# A helical minibinder against a DUF86 protein

The chemical problem at this site was to cover a long, greasy groove between helices while accommodating the charged side chains along its rims. The target was a DUF86 domain-containing protein from a Flavobacteriales bacterium, and the 65-residue binder laid its first helix along that groove. All structures were computed, and each mutation's effect was inferred from a predicted interface rather than measured.

Target sequence: MDRSAKYWSDILTAIGEIEGFVADIDTLNVYIRDVKTKRAVERGLAIIGEAVGKLTKERPDVPLESAQAIVGMRNRLIHSYDNVDDRIVWEVVRNHLPALKVVAQRQLGGS

Starting binder, the initial parent sequence: MSKEDLIYLFAFLTLLAVAMGKENMDSDEVIKKMNDPEKQKELTLKIFSKYEGGAEAFKKILKEN

Predicted complex (target, then binder):
Amino acid sequence: MDRSAKYWSDILTAIGEIEGFVADIDTLNVYIRDVKTKRAVERGLAIIGEAVGKLTKERPDVPLESAQAIVGMRNRLIHSYDNVDDRIVWEVVRNHLPALKVVAQRQLGGS
Amino acid sequence: MSKEDLIYLFAFLTLLAVAMGKENMDSDEVIKKMNDPEKQKELTLKIFSKYEGGAEAFKKILKEN
Repeated sequence: MDRSAKYWSDILTAIGEIEGFVADIDTLNVYIRDVKTKRAVERGLAIIGEAVGKLTKERPDVPLESAQAIVGMRNRLIHSYDNVDDRIVWEVVRNHLPALKVVAQRQLGGS
Repeated sequence: MSKEDLIYLFAFLTLLAVAMGKENMDSDEVIKKMNDPEKQKELTLKIFSKYEGGAEAFKKILKEN
């Protein structure tokens, strides 16, 4: 039974939603001014963070100390987002989500 | 899960924590560091050192590299 597959699938779903939210946004300045889109992206990233924490707990091949450290970081992400840094969020969306997508696809058994 | 994927998950969560206001760091500095593989590991280590056992867990993965 591979419960981590559910969490990788949740990650892919969230990435796809974020990609859709920003599909016609080309610059940081446009993103910053689009409050509705920013809140949707922030929620999608929170879903991803929670799924990462859960999947590392479910994988027997993840060392216990690594899973514990990741859960600790996820616990900081549980609370509200008081001072979101839009520039770093935009960086995550543009330059870091694509790599996470590749990882998630590989983990779900892509050939 | 490969150790490269695990290293990436540590780095991704580090970037997310900074993005969501959990760490008080300069945006340009964070972005620059996350785009340099060696500085990315350094920042990840710094942030995870705030959790008991976090730095040790990450260092162990890096040494198996």

## The far end of the first helix

In the first trial the binder carried arginine in place of Leu15, phenylalanine in place of Ala19 and valine in place of Lys22, and was predicted to bind far worse than the parent sequence. No reliable pose emerged. Leu15 and Ala19, in the first helix, had rested against the target's Ile88, while Lys22, in the following loop, hydrogen-bonded to its Arg76 and Ser80. Charge and bulk on that nonpolar patch were plausible liabilities.

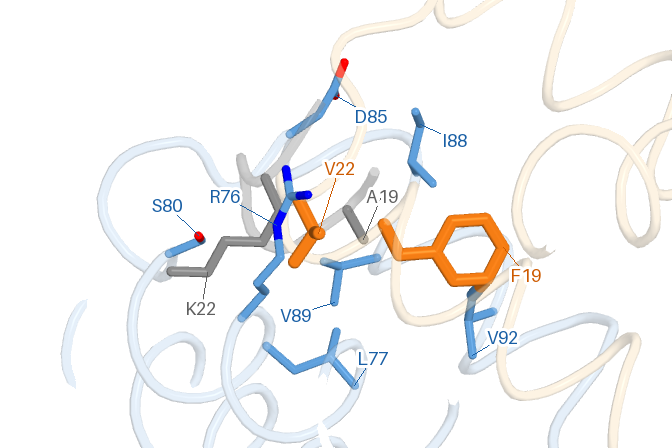
Phenylalanine in place of Ala19 and valine in place of Lys22 near the target's Arg76, Asp85 and Ile88, with old side chains gray, new ones orange and target residues blue. In every panel, a dashed line is a polar contact in that particular model; a bond that most other predictions lack is treated as absent in the text.

With methionine in place of Leu15 and tyrosine in place of Ala19, the computed outcome for binding was strongly negative. Met15 kept the target's His96 but lost Ile88 and Val92. Tyr19 reached further, to the target's Leu45 and Val84, yet the binder's Met20 and Lys22 shed contacts, suggesting that the ring displaced its neighbours.

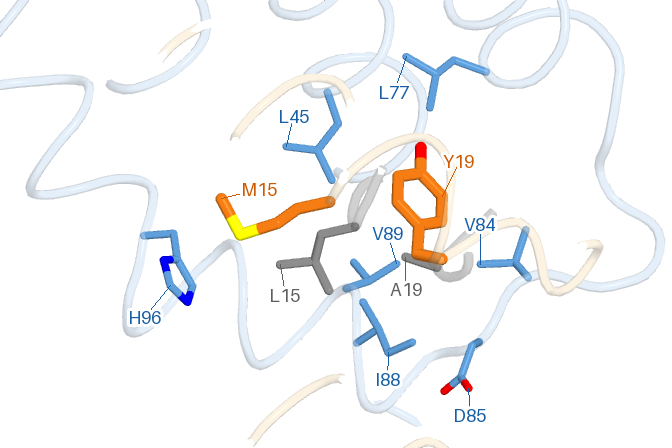
Tyrosine in place of Ala19 and methionine in place of Leu15, with the target's Leu45, Ile88 and His96.

Putting glutamate in place of Met1, arginine in place of Leu15 and glutamine in place of Phe48 made predicted recognition deteriorate sharply. The complex could not be placed with confidence. Each mutation made a nonpolar contact polar: the N-terminal Met1 had touched the target's Val62, and Phe48, in the third helix, its Ala69 and Met73.

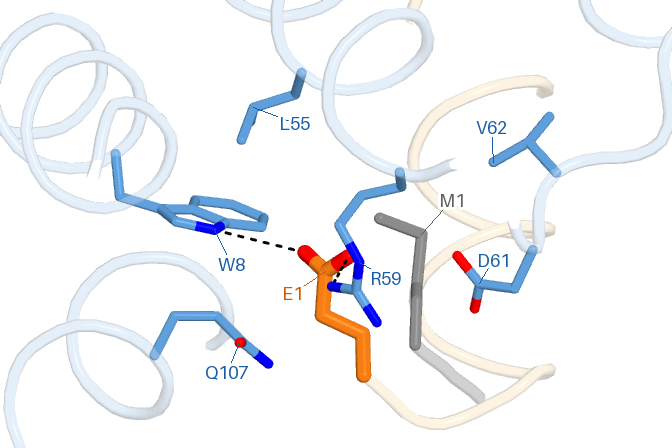
Glutamate in place of Met1, near the target's Arg59, Asp61 and Val62.

The binder next took isoleucine in place of Leu15, lysine in place of Ala19 and lysine in place of Tyr51. Severe impairment of binding was predicted, without a dependable pose. Lys19 would have brought charge against the target's Ile88 and Val89, and Lys51, in the loop after the third helix, would have faced its like-charged Arg76.

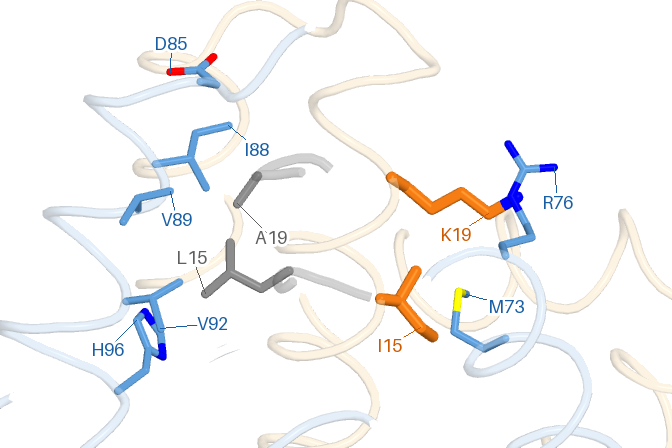
Lysine in place of Ala19 and isoleucine in place of Leu15, laid onto the parent sequence's pose near the target's Ile88, Val89 and Val92.

## The groove and its rims

A variant with isoleucine in place of Tyr8, threonine in place of Ser27 and phenylalanine in place of Tyr51 outperformed the parent sequence in modelled binding. Ile8, in the first helix, traded a hydrogen bond to the target's His96 backbone for packing on Val103. Thr27, in the second, kept its hydrogen bond to the target's Asp85 and added packing there. Phe51 stayed against the target's Met73 and Arg76 without the hydroxyl's hydrogen bond. Closer nonpolar fit may have helped, though no mutation could be credited alone. All three entered the parent sequence.

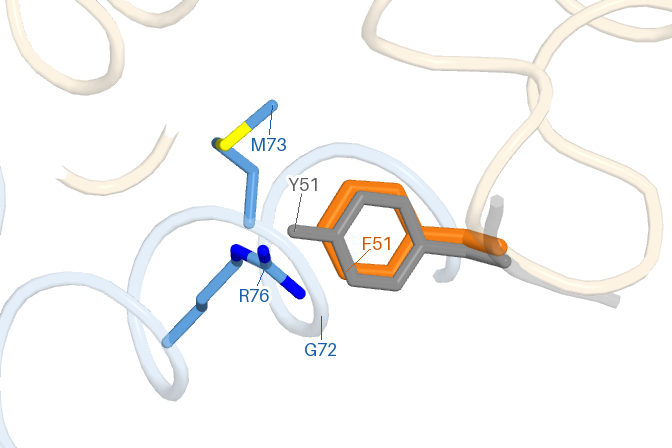
Phenylalanine in place of Tyr51, with the target's Gly72, Met73 and Arg76.

Tyrosine in place of Ala19, isoleucine in place of Val30 and methionine in place of Ile31 computed as strongly negative for binding. The latter two, in the second helix, both touched the target's Ile88. Tyr19 again reached the target's Leu45 and Val84, and the binder's Met20 lost both, along with Glu42, as though they competed for space.

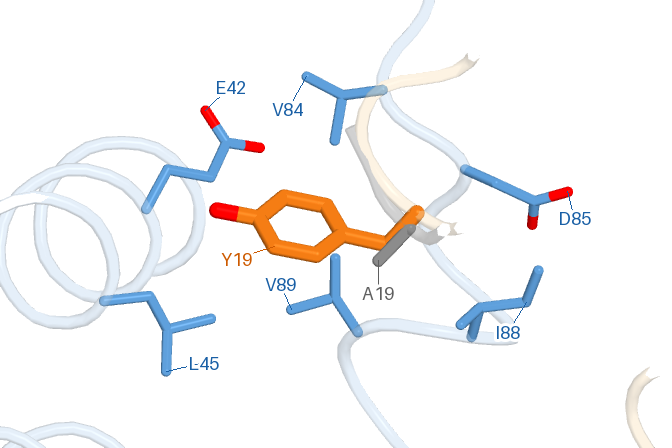
Tyrosine in place of Ala19, among the target's Glu42, Leu45, Val84 and Ile88.

Given valine in place of Leu6, phenylalanine in place of Leu16 and isoleucine in place of Phe48, recognition was expected to deteriorate. In the first helix, Phe16 added the target's Ala46 to its Leu45 and Leu77 contacts, but Val6 no longer reached Val62. Ile48 lost the target's Met73. The shortened side chains probably left surface uncovered.

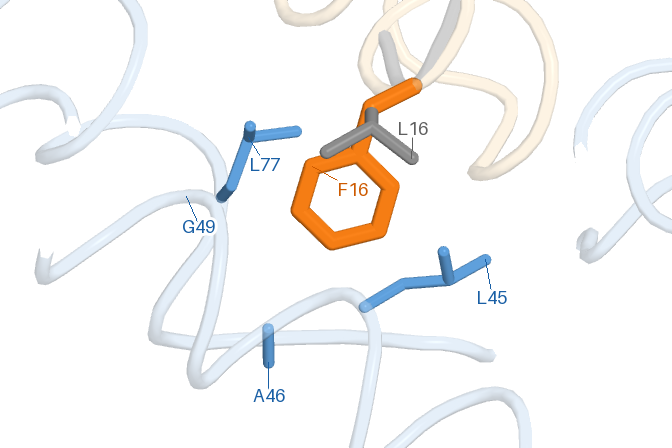
Phenylalanine in place of Leu16, with the target's Leu45, Ala46 and Leu77.

The next changes were tyrosine in place of Leu13, asparagine in place of Gly21 and leucine in place of Thr27. A large impairment of binding followed in the prediction. Leu13, midway along the first helix, had fitted against the target's Val52, Ile70 and Met73. Tyrosine kept these and hydrogen-bonded to the target's backbone at Gly49 and Gly53, but the binder's Phe12, Ala19 and Met20 lost contacts, hinting at wedging. Leu27 forfeited the hydrogen bond to the target's Asp85, and Asn21, in the loop, only grazed the surface.

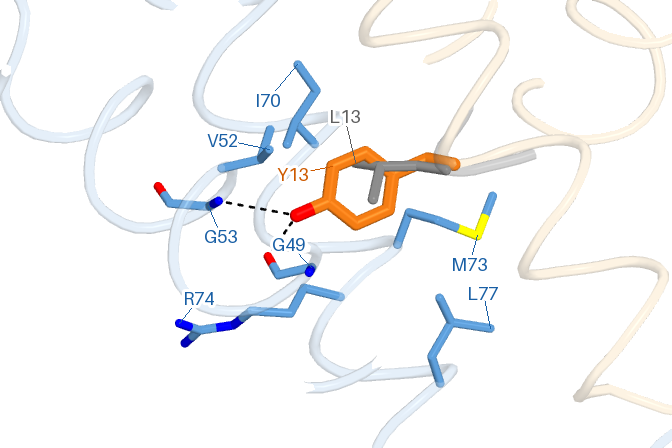
Tyrosine in place of Leu13, with the target's Gly49, Val52, Gly53 and Met73.

Carrying tyrosine in place of Phe48 and valine in place of Gly54, the binder fell far below the parent sequence in predicted binding. Val54, in the fourth helix, pressed on the target's Ala69 and Ile70, while Tyr48 lost Ala69. The binder's Met1 and Leu6 left the target's Val62, consistent with added bulk shifting the pose.

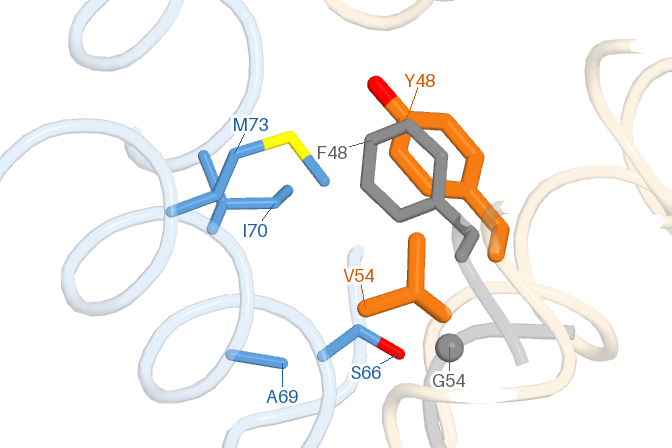
Tyrosine in place of Phe48 and valine in place of Gly54, near the target's Ala69, Ile70 and Met73.

For alanine in place of Leu9, isoleucine in place of Leu16 and leucine in place of Gly21, the computed effect on binding was negative. Ile16 kept leucine's partners, and Leu21 gained the target's Arg76 and Leu77. Ala9, however, lost the target's Trp8 and scarcely reached Val52, probably leaving a hollow under the first helix.

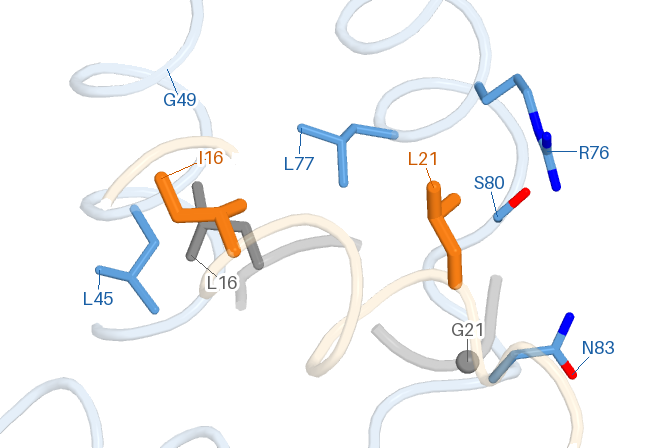
Isoleucine in place of Leu16 and leucine in place of Gly21, with the target's Leu45, Arg76 and Leu77.

## The first helix and its flanking contacts

With isoleucine in place of Leu15 and alanine in place of Lys60, predicted recognition continued about unaltered, and the parent sequence stood. Ile15 picked up the target's Ile88 and Val92 as the binder's Met34 lost them, apparently an even trade. Ala60, in the fourth helix, gave up a salt bridge to the target's Glu65, which seemed dispensable here.

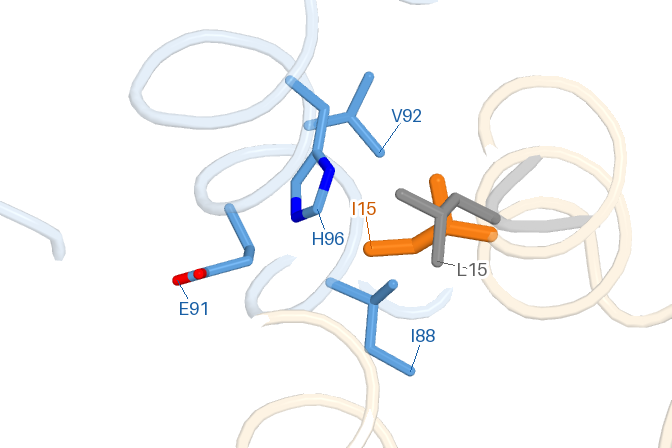
Isoleucine in place of Leu15, with the target's Ile88, Val92 and His96.

The binder then received valine in place of Ile8 and methionine in place of Leu16, with no appreciable net effect on modelled binding. Val8 touched the target's Ala99 and Leu100 besides Val103, and flexible Met16 preserved the packing on Leu45 and Leu77. Neither was carried forward.

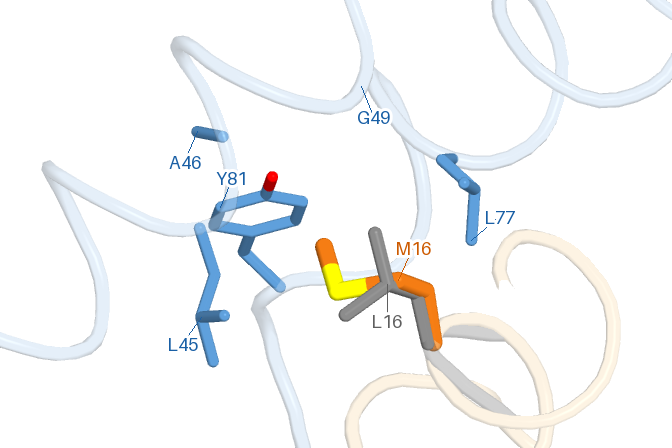
Methionine in place of Leu16, with the target's Leu45 and Leu77.

A design with lysine in place of Ala19, glycine in place of Lys22 and glutamate in place of Asp28 was predicted to bind far worse than the parent sequence. Glu28, in the second helix, kept the salt bridge to the target's Arg87. Gly22 lost lysine's hydrogen bonds and its salt bridge to the target's Asp82, while Lys19 laid a charged side chain against Ile88 and Val89. Either could have been costly.

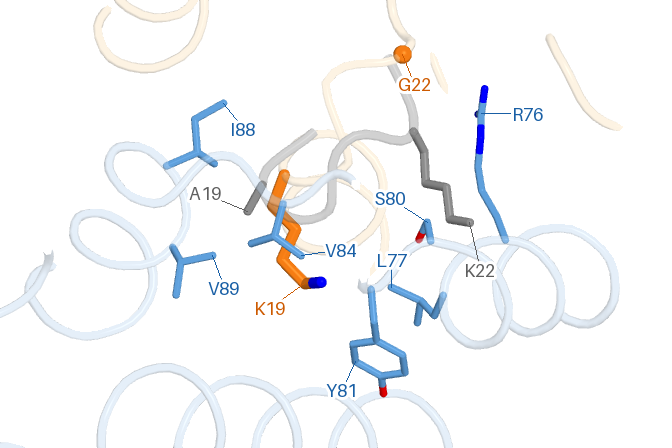
Lysine in place of Ala19 and glycine in place of Lys22, with the target's Arg76, Ile88 and Val89.

Histidine in place of Leu13, isoleucine in place of Thr27 and lysine in place of Phe48 gave a strongly negative computed outcome for binding. No trustworthy pose remained to inspect. Polar groups replaced hydrophobes that had covered the target's Met73, and isoleucine could not hydrogen-bond to its Asp85.

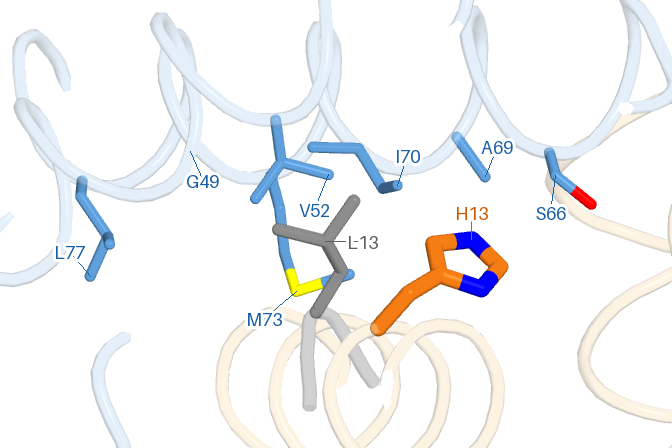
Histidine in place of Leu13, near the target's Val52, Ile70 and Met73.

With tyrosine in place of Leu13, leucine in place of Met20 and threonine in place of Met34, expected recognition deteriorated greatly. The docking was too uncertain to assign a cause. Met20, ending the first helix, had spanned the target's Glu42, Leu45, Tyr81 and Val84; Met34, in the second, had covered its Ile88, Val92 and His96.

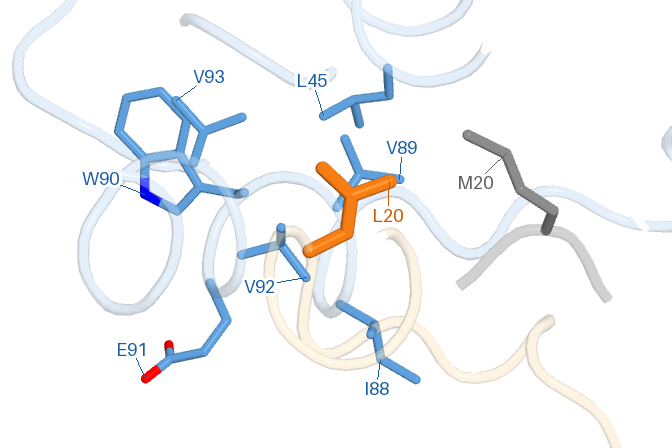
Leucine in place of Met20, laid onto the parent sequence's pose, with the target's Leu45, Ile88 and Val89.

Another trial introduced leucine in place of Phe10, alanine in place of Leu13 and isoleucine in place of Val30, and predicted binding was impaired. Ile30 kept the target's Ile88. In the first helix, Leu10 held the target's Ile70 but lost Ser66 and Ala69, and Ala13 merely brushed Val52 and Met73. The groove was probably underfilled.

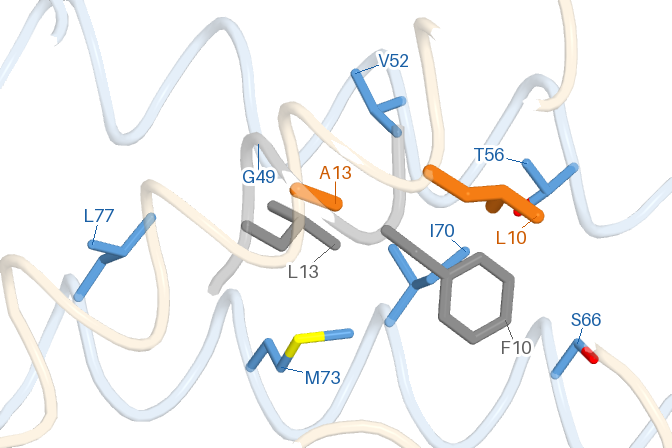
Alanine in place of Leu13 and leucine in place of Phe10, with the target's Val52, Ile70 and Met73.

## The outer surface and the first helix's tip

With glutamate in place of Lys46 and methionine in place of Glu64, the binder outperformed the parent sequence in predicted binding. Neither position, in the third helix and the C-terminal tail respectively, steadily touched the target before or after. The binder's Phe51 gained the target's Ala69 and its Ala17 lost Met73, but the contacts did not explain the improvement. Both mutations were kept.

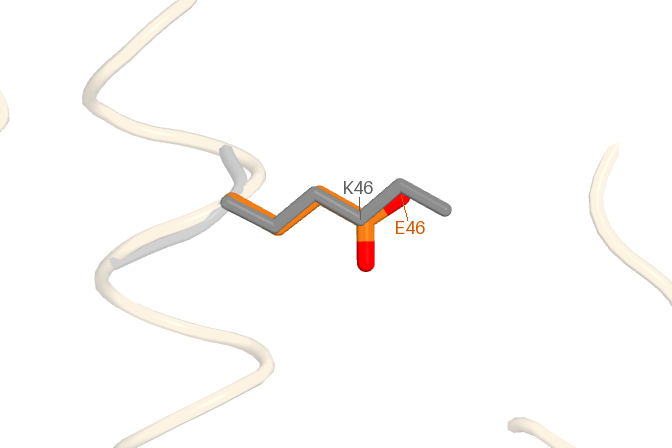
Glutamate in place of Lys46, with no target residue close enough to draw.

For isoleucine in place of Val18 and phenylalanine in place of Met20, the computed outcome was roughly flat for binding, and neither was kept. Ile18, like valine, only skimmed the target's Ile88. Phe20 retained the target's Glu42, Leu45 and Val84 and exchanged Tyr81 for Leu77, suggesting room for a ring here.

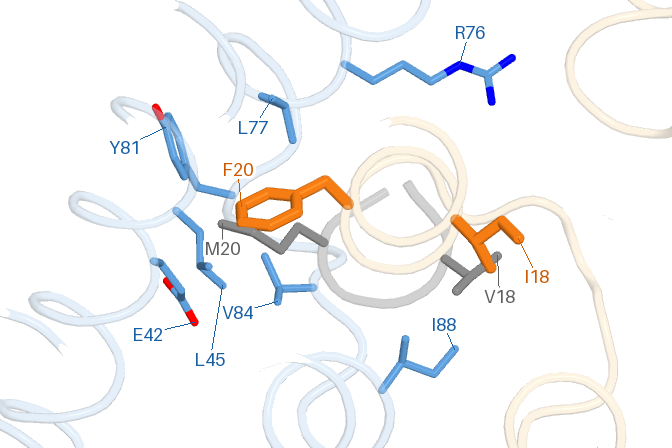
Phenylalanine in place of Met20 and isoleucine in place of Val18, with the target's Leu45, Leu77 and Ile88.

## The whole interface

The best design carried Ile8, Thr27, Glu46, Phe51 and Met64. It had a confidently modelled interface and was predicted to bind far better than the start.

Final binder: MSKEDLIILFAFLTLLAVAMGKENMDTDEVIKKMNDPEKQKELTLEIFSKFEGGAEAFKKILKMN

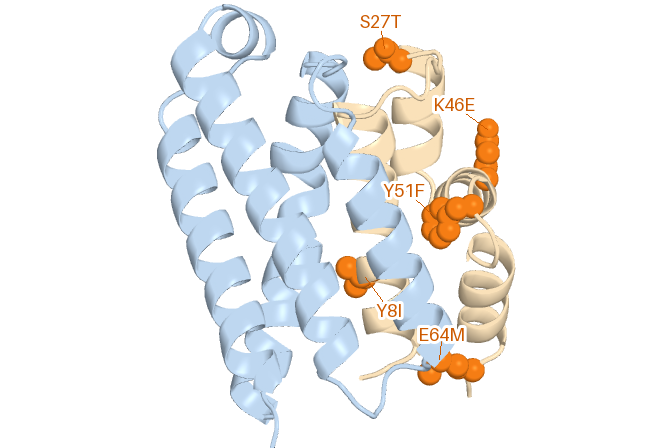
The final complex, target pale blue and binder pale orange, with side chains that differ from the start as orange spheres.

Because mutations always came in groups, these preferences remained inferences. The predictions favored a continuous nonpolar face on the binder's first helix: Leu9, Phe10, Phe12 and Leu13 over the target's Val52, Ile70, Met73 and Leu100, with leucine or methionine at 16 and methionine or phenylalanine at 20 covering its Leu45. Binder position 8 suited a branched aliphatic residue, 15 leucine or isoleucine, and 48 and 51 phenylalanine against the target's Met73. At the rim, they favored a small hydroxyl-bearing residue at 27 for the target's Asp85, while the binder's Asp5, Glu23 and Asp28 paired with the target's Arg106, Arg76 and Arg87.

They disfavored anything larger than alanine at binder position 19, polar rings at 13, shrinking 9 or 13 to alanine, and charge on the nonpolar face. Extra contacts from a bulkier side chain were a poor guide when neighbouring residues lost theirs.